# Antibody mutations at the surface of a *Vagococcus* protein

The target is a putative Se/S carrier protein-like domain-containing protein from *Vagococcus*.

Target sequence: MNEYYLLSFDSTHQAIKSETLLKGTDYTFRLIPTPGEITAGCGLTLKTEQDVHAIVDFLKERSITWHGLYQVISESGTKVYQEIK

Starting antibody Fv, numbered sequentially along each chain: VH: EVQLVESGPALVKPTQTLTLTCSFSGFSLSGDVVLISWIRQPPGKALEWLALILNYYDFDYITYSSSLKTRLTISKDTSKSQVVLTMTNMDPVDTATYYCARDILDTEYAAGGFELWGRGTLVTVSS VL: QPVLTQPPSASGTPGQRVTISCSGSSSNDISNGVSWYQQVPGTAPKLLIYGSSIRPSGVPDRFSGSKSATSASLAISGLQSEDEADYYCAALDSSEADVEVFGGGTKLTVL

Here is the predicted structure of the unmutated complex.
Amino acid sequence: MNEYYLLSFDSTHQAIKSETLLKGTDYTFRLIPTPGEITAGCGLTLKTEQDVHAIVDFLKERSITWHGLYQVISESGTKVYQEIK
Amino acid sequence: EVQLVESGPALVKPTQTLTLTCSFSGFSLSGDVVLISWIRQPPGKALEWLALILNYYDFDYITYSSSLKTRLTISKDTSKSQVVLTMTNMDPVDTATYYCARDILDTEYAAGGFELWGRGTLVTVSS
Amino acid sequence: QPVLTQPPSASGTPGQRVTISCSGSSSNDISNGVSWYQQVPGTAPKLLIYGSSIRPSGVPDRFSGSKSATSASLAISGLQSEDEADYYCAALDSSEADVEVFGGGTKLTVL
């Protein structure tokens, strides 16, 4: 079962700052085009298969804002997007 | 020496399609993150943002002004260091100076602004 | 689409401090920050302020910016005759991803 997380941002500038900060860490991630199934303030969204809460805590400590956090799970060949609080 | 230069026709007839090219020197789309916008200004009137293209490594992200999006298409030519704007069904109210501009993409403050502008190109729409 | 409202004109005498406002209809209209541009007639705009208060290299420190909940402000201290220009604010539209909006502009006259 493929499971990953998405973090959407309020702006392209927040997304790119997040990338710059995270490249200095051992966290695994990449920026992807924002999927149509989630809400975002820009066209870049962070994707990761690792512990997303560690990434969120890291970014929060560095004053990054984001739009939403999602878990994506494949069920019967269909992706399900679930917002996380 | 970093520059943006707009080029295109000075005169367009109503209903025609306008094609504008933004050419840049001193920086490249290859292997870089670059955000280019098109902005226009009718004579004596305010600036109006039209469209952007974000060149992000392996893909592009594009968006358009809500009121004009059915008439606008933006694309890039990486090998020529160019961004191209196409606007269909031109009308005399579209007479304006058209600018391309590069966003600063400030990663320290997560903030943006049009740091670099071309000189602009006046497009007159008249029969 | 949100509207960024600026006064159509402003004026001052040399040495004075002048402020130009940029108001959104709600706090969401400027929540991602505001940029400010100076445009001398016949020339392209020039970035004065971004991120509401950040001054790019080469912009004199007599230009400053601030933001409150629904409004942003450009301040010009020690006003000089060459500051006579049009001034525009811009912000991201909070309701649509990566859509930019300009204010209507303010014509500053130096008396």

All structures and binding changes described here are computational predictions, not experimental observations.

## CDR-H2 and CDR-L3

The first mutant, VH L54H/F59W, is predicted to bind much more weakly than the starting design. Both positions lie in CDR-H2, where L54 rests against target T12 and L44, and F59 covers the strand residues I32, P33 and L44. A polar histidine or a bulkier tryptophan may fit this largely hydrophobic surface poorly, but the mutant cannot be placed reliably on the target, so its contacts are unknown.

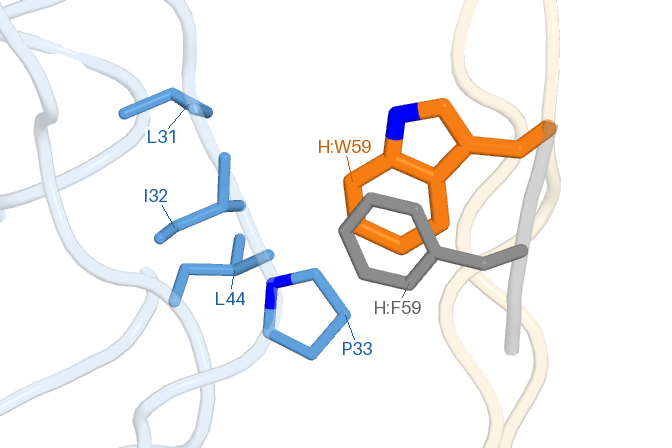
VH F59W beside target L31, I32, P33 and L44, with the old side chain gray, the new one orange and target residues blue. In every panel, a dashed line is a polar contact in that particular model; only those that persist from model to model count as bonds in the text.

With VL D98E, in CDR-L3, predicted binding is stronger. The aspartate hydrogen-bonds to target T12 and to the backbone of G41 and G43. Glutamate keeps the charge but reaches one carbon farther: it gives up those loop bonds, holds both the side chain and backbone of T12, and lies against S11 and C42. VH Y61 and VL S94 also gain bonds to the target backbone, while VL A97 leaves the loop. The extra reach probably suits this polar site, and the mutant becomes the current lead.

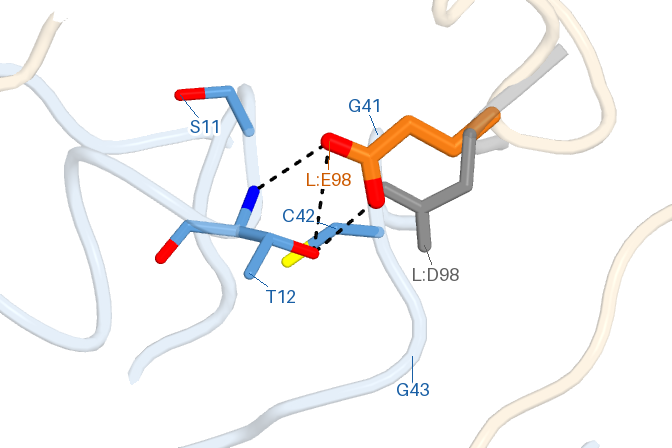
VL D98E with target S11, T12, G41, C42 and G43.

## CDR-H3 and the neighbouring VL loop

For VH L105V/G112S, predicted affinity is far lower than for the current lead. Both CDR-H3 residues only graze the target helix, L105 near T12, H13 and I16, and G112 near H13. Valine settles against target I16 and serine remains marginal, while VL S94 loses its hold on target D10 and G41. A branched residue or the loss of glycine might reshape CDR-H3, though the two effects cannot be separated.

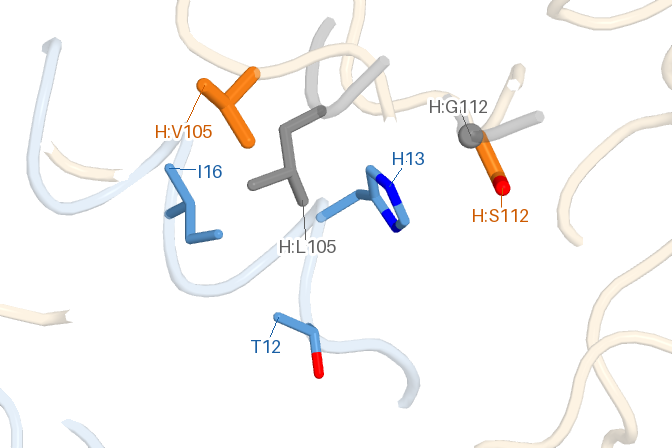
VH L105V/G112S with target T12, H13 and I16.

The mutant VH E108D with VL S94W underperforms in silico. VH 108 bonds to target K17 through backbone with either acid. In CDR-L3, however, serine's hydrogen bonds to the backbone of target D10 and G41 give way to tryptophan leaning on G41 and H67. Trading a small hydroxyl for a large ring is a plausible cause, although the shorter acid may contribute.

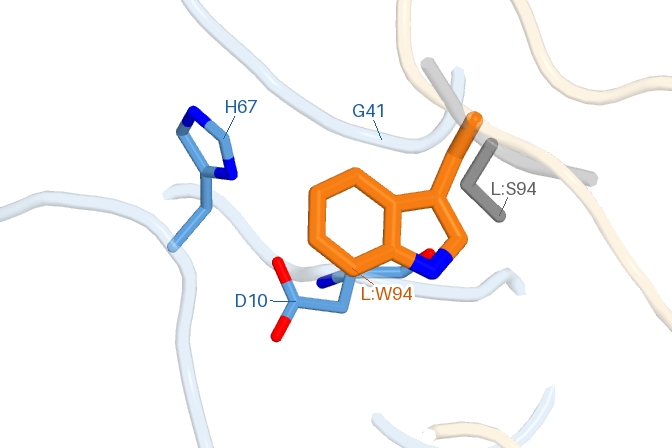
VL S94W with target D10, G41 and H67.

When VH T107V is combined with VL E98D, the modelled interaction gets weaker. Threonine in CDR-H3 skims target I16, K17 and T20, whereas valine sits against T20. The restored aspartate returns to its original contacts, and the backbone bonds that VH Y61 and VL S94 gained with glutamate disappear. This agrees with the earlier preference for glutamate and leaves the effect of valine uncertain.

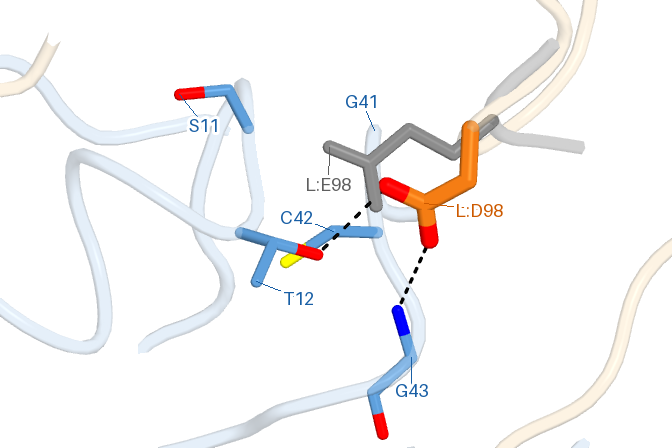
VL E98D with target S11, T12, G41, C42 and G43.

## The strand surface and the helix around H13

VH F59E/L105V is predicted to bind far more weakly. Glutamate keeps no lasting contact where phenylalanine covered target I32, P33 and L44, and valine only brushes I16. Nearby, VH Y56 loses target L44 and VH Y61 loses its bond to G43. A carboxylate is costly to bury against nonpolar groups, which may explain the retreat, but L105V has now appeared in two poor mutants and could share the blame.

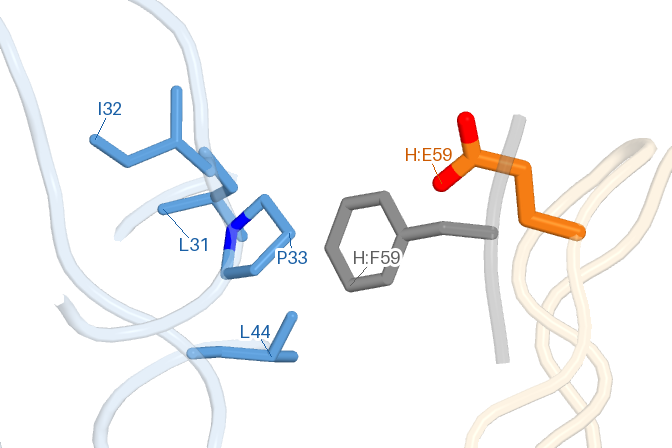
VH F59E with target L31, I32, P33 and L44.

Predicted binding is also much weaker for VH L35F/G112E. L35, in CDR-H1, and G112 both sit at the fringe of target H13. Each replacement adds bulk, and one adds charge, so crowding is possible. The model finds no dependable arrangement of the complex in which to check this.

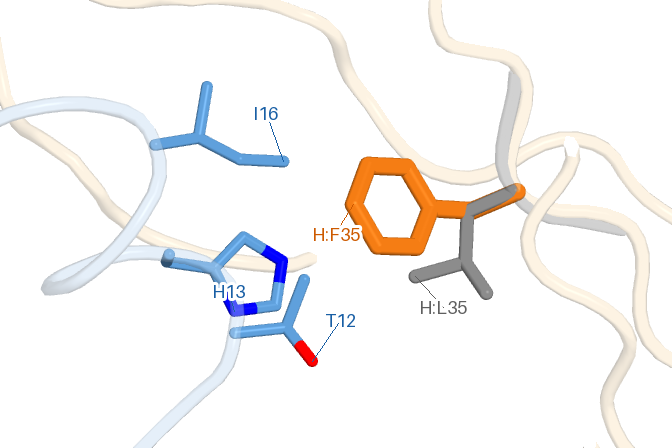
VH L35F, with the mutant laid onto the earlier design's pose, beside target T12, H13 and I16.

Pairing VH A111H with VL N32H gives a much lower predicted affinity. In CDR-L1, histidine makes fuller contact with target D10 than asparagine did. In CDR-H3, alanine lies just within reach of target H13, but histidine finds no stable partner. The loop's contacts rearrange: VH E108 and A110 release target K17, which forms a salt bridge with VH D106 instead. The larger residue at VH 111 may be displacing the loop, and a new salt bridge is no guarantee of a gain.

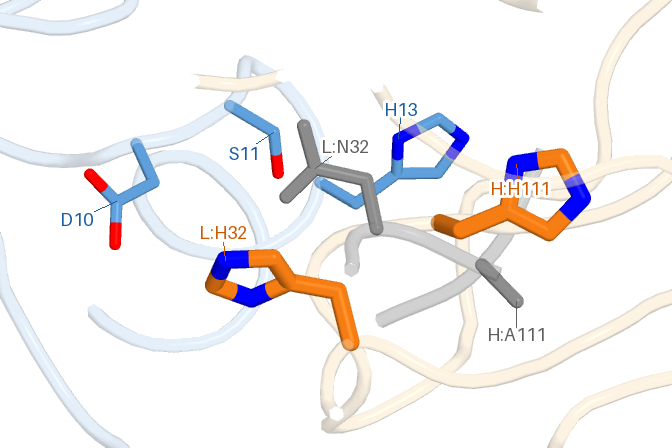
VL N32H and VH A111H with target D10, S11 and H13.

On its own, VH L54D underperforms by a wide margin in silico. Leucine's nonpolar contacts with target T12 and L44 are exchanged for a hydrogen bond to T12, and VH Y61 and VL S94 lose bonds to the target backbone. The new bond probably cannot repay the cost of removing water from an acid and leaving L44 less covered. Together with the earlier histidine mutant, this suggests that VH 54 needs a hydrophobic side chain.

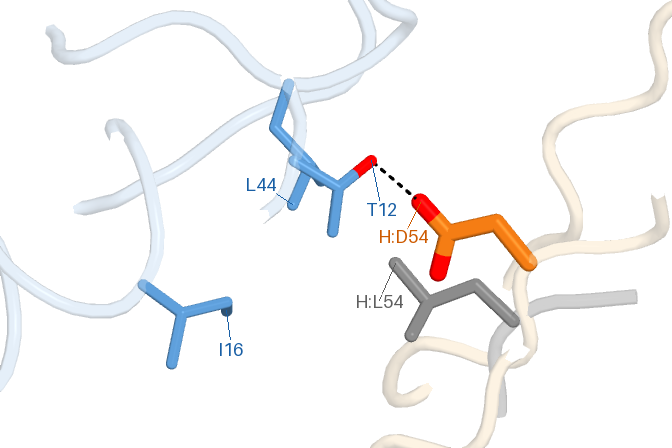
VH L54D with target T12, I16 and L44.

With VH L105N/T107S, the modelled interaction gets much weaker. Asparagine stays at the edge of target I16, and serine gains a backbone-mediated bond to K17. CDR-H2 shifts as well: VH L54 moves from target T12 to I16, and VH Y56 loses L44 and swaps its E19 bond for one to the L31 backbone. Every mutant replacing VH L105 has fared badly, so leucine may help position the loops, although it is never changed alone.

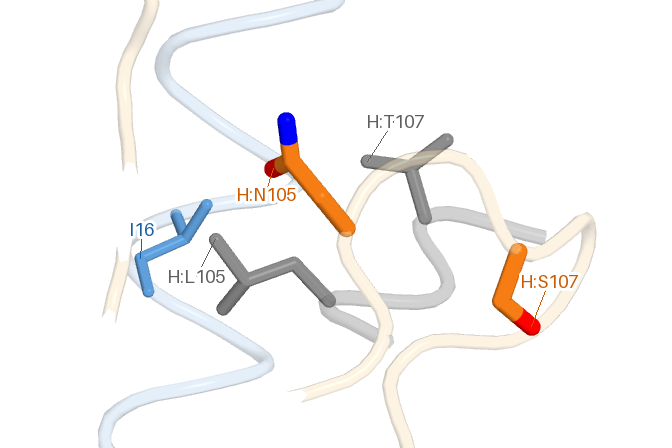
VH T107S/L105N near target I16, with the old binder laid onto the new pose.

The single mutation VH G112L makes predicted binding far weaker. Leucine, like glycine, scarcely reaches target H13, yet VH Y61 and VL S94 lose their bonds to the target backbone. Mutants with serine, glutamate and leucine here have all done poorly. Glycine's lack of a side chain, or its backbone freedom, probably lets the binder seat properly.

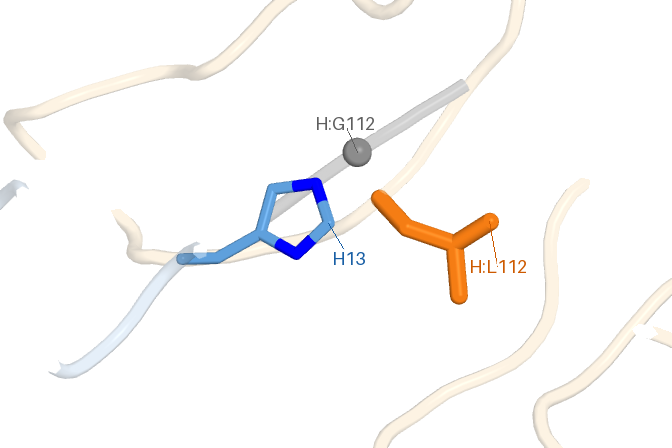
VH G112L beside target H13.

## The target loops around D10 and G43

VL N32H/E100T is predicted to bind more tightly. Histidine lies against target D10, which asparagine only skirted, while VL 100 has no persistent target contact before or after. VL E98 adds a backbone-to-backbone bond with target G41, and VH L35 meets T12. The ring may cover D10 better, or removing an acid may help CDR-L3 settle; neither mutation is tested alone. The result does make VH A111H the likelier culprit in the earlier pairing with N32H. Both mutations enter the current lead.

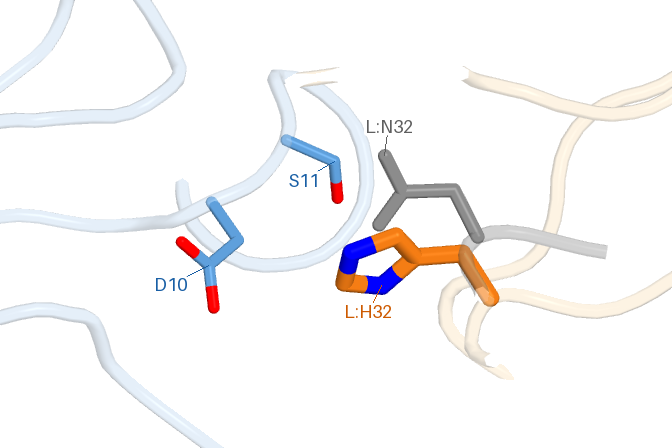
VL N32H with target D10 and S11.

For VH Y61L/A110G, predicted affinity is higher than for that lead. Tyrosine in CDR-H2 touches target C42 and G43 and bonds to the G43 backbone; leucine contacts G43 and the hydrophobic L44. In CDR-H3, alanine's contacts with target Q14 and K17 become a bond from the glycine backbone to Q14. VL A97 and E98 gain bonds to the backbone of target G41 and G43, respectively, though VH L35 and L54 lose T12 and VH I104 loses its H13 bond. The smaller side chains may allow a closer fit at the loop and helix. The credit cannot be divided, and both are carried forward.

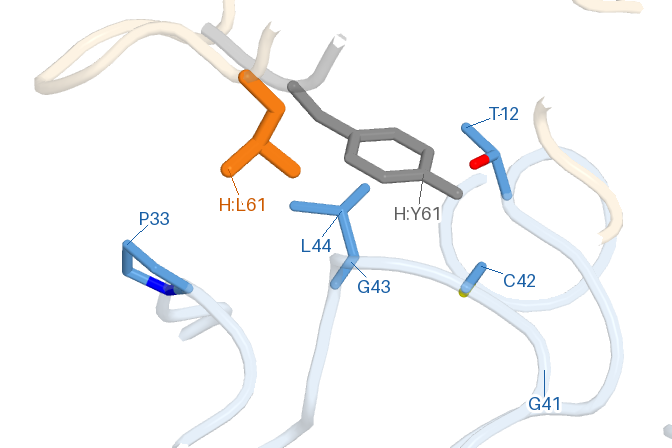
VH Y61L with target T12, P33, G41, C42, G43 and L44.

## CDR-H2 and the edge of CDR-L3

VH L35I/Y56H leaves predicted binding about the same. Isoleucine, like leucine, remains peripheral to the target helix. Histidine in CDR-H2 loses tyrosine's contact with target I16 but keeps the hydrogen bond to E19 and the contacts with E19 and L31. Either ring seems able to supply a polar group and a flat face here. The current lead is unchanged.

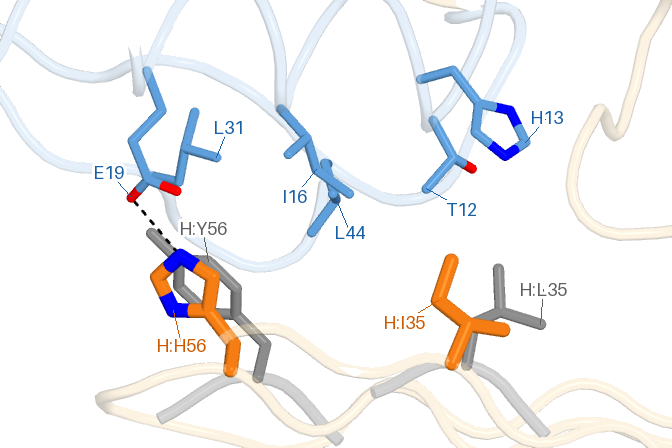
VH Y56H/L35I with target T12, H13, I16, E19, L31 and L44.

With VH F59D/L61N, the design is predicted to bind much more weakly. Phenylalanine spans target L31, I32, P33 and L44, whereas aspartate reaches only P33. Asparagine keeps target G43 but loses L44, and VL A97 and E98 lose their bonds to the G41 and G43 backbone. Short polar residues probably leave this hydrophobic patch poorly covered.

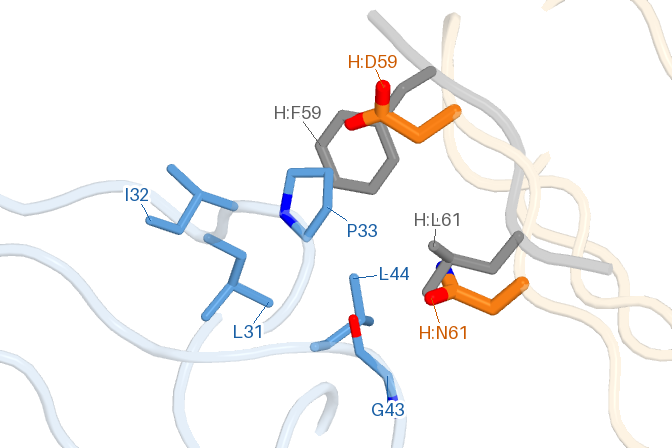
VH F59D/L61N with target L31, I32, P33, G43 and L44.

Predicted affinity is essentially unchanged for VH Y56H with VL E96L. Histidine again preserves the contacts with target E19 and L31. In CDR-L3, glutamate hovers near target G41, while leucine reaches C42 just as VL E98 loses it. That exchange may simply balance out, and neither mutation is kept.

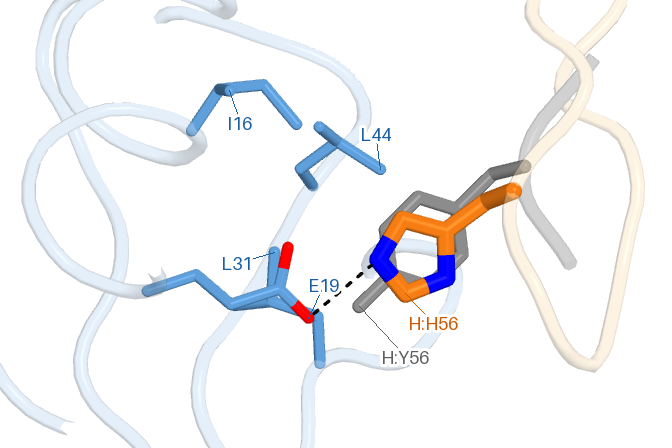
VH Y56H with target I16, E19, L31 and L44.

VL S95I performs about as well as the current lead in silico. Serine and isoleucine both make only glancing contact with target A40 and G41, so the extra hydrophobic surface probably has little to bury against. Serine stays.

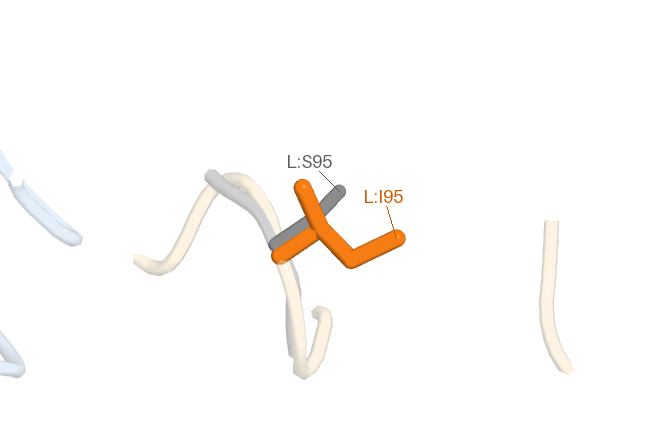
VL S95I, with no target residue close enough to be drawn.

## What the target asks of a binder

The best design overall carries VH Y61L/A110G and VL N32H/D98E/E100T. Its modelled interface is confident, and it is predicted to bind much more tightly than the starting design.

Final sequence: VH: EVQLVESGPALVKPTQTLTLTCSFSGFSLSGDVVLISWIRQPPGKALEWLALILNYYDFDLITYSSSLKTRLTISKDTSKSQVVLTMTNMDPVDTATYYCARDILDTEYGAGGFELWGRGTLVTVSS VL: QPVLTQPPSASGTPGQRVTISCSGSSSNDISHGVSWYQQVPGTAPKLLIYGSSIRPSGVPDRFSGSKSATSASLAISGLQSEDEADYYCAALDSSEAEVTVFGGGTKLTVL

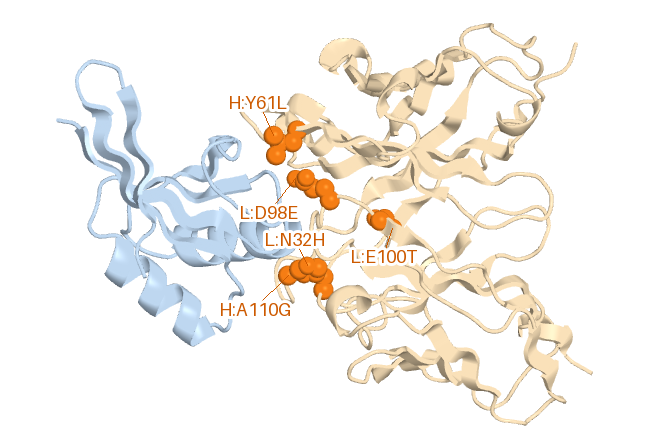
The final complex, with the target pale blue, the binder pale orange and side chains that differ from the start as orange spheres.

On the target's strand surface, L31, I32, P33 and L44, the predictions favor hydrophobic cover from CDR-H2: leucine at VH 54, phenylalanine at VH 59 and, as part of a paired change, leucine at VH 61. At the border with the helix, VH 56 suits a ring that can hydrogen-bond to target E19, either tyrosine or histidine.

Along the helix, the final model has VH D103 bonding to target H13, VH Y57 bonding to K23, VH T107 against T20, and the backbones of VH E108 and G110 bonding to K17 and Q14. The predictions favor small residues at VH 110 to 112, most clearly glycine at 112, and retaining VH L105.

At the target's loops, they favor glutamate over aspartate at VL 98, which ends up against C42 and bonded to the G43 backbone. VL A97 bonds to target G41 beside it, and VL H32, adopted together with T100, lies against target D10.

The changes to avoid, by these predictions, are acids or other polar residues facing the hydrophobic patch, added bulk near target H13, and probably a large ring at VL 94. A marginal contact does not mean a position is free to change: VL 95 tolerates a larger side chain, while VH 112 does not.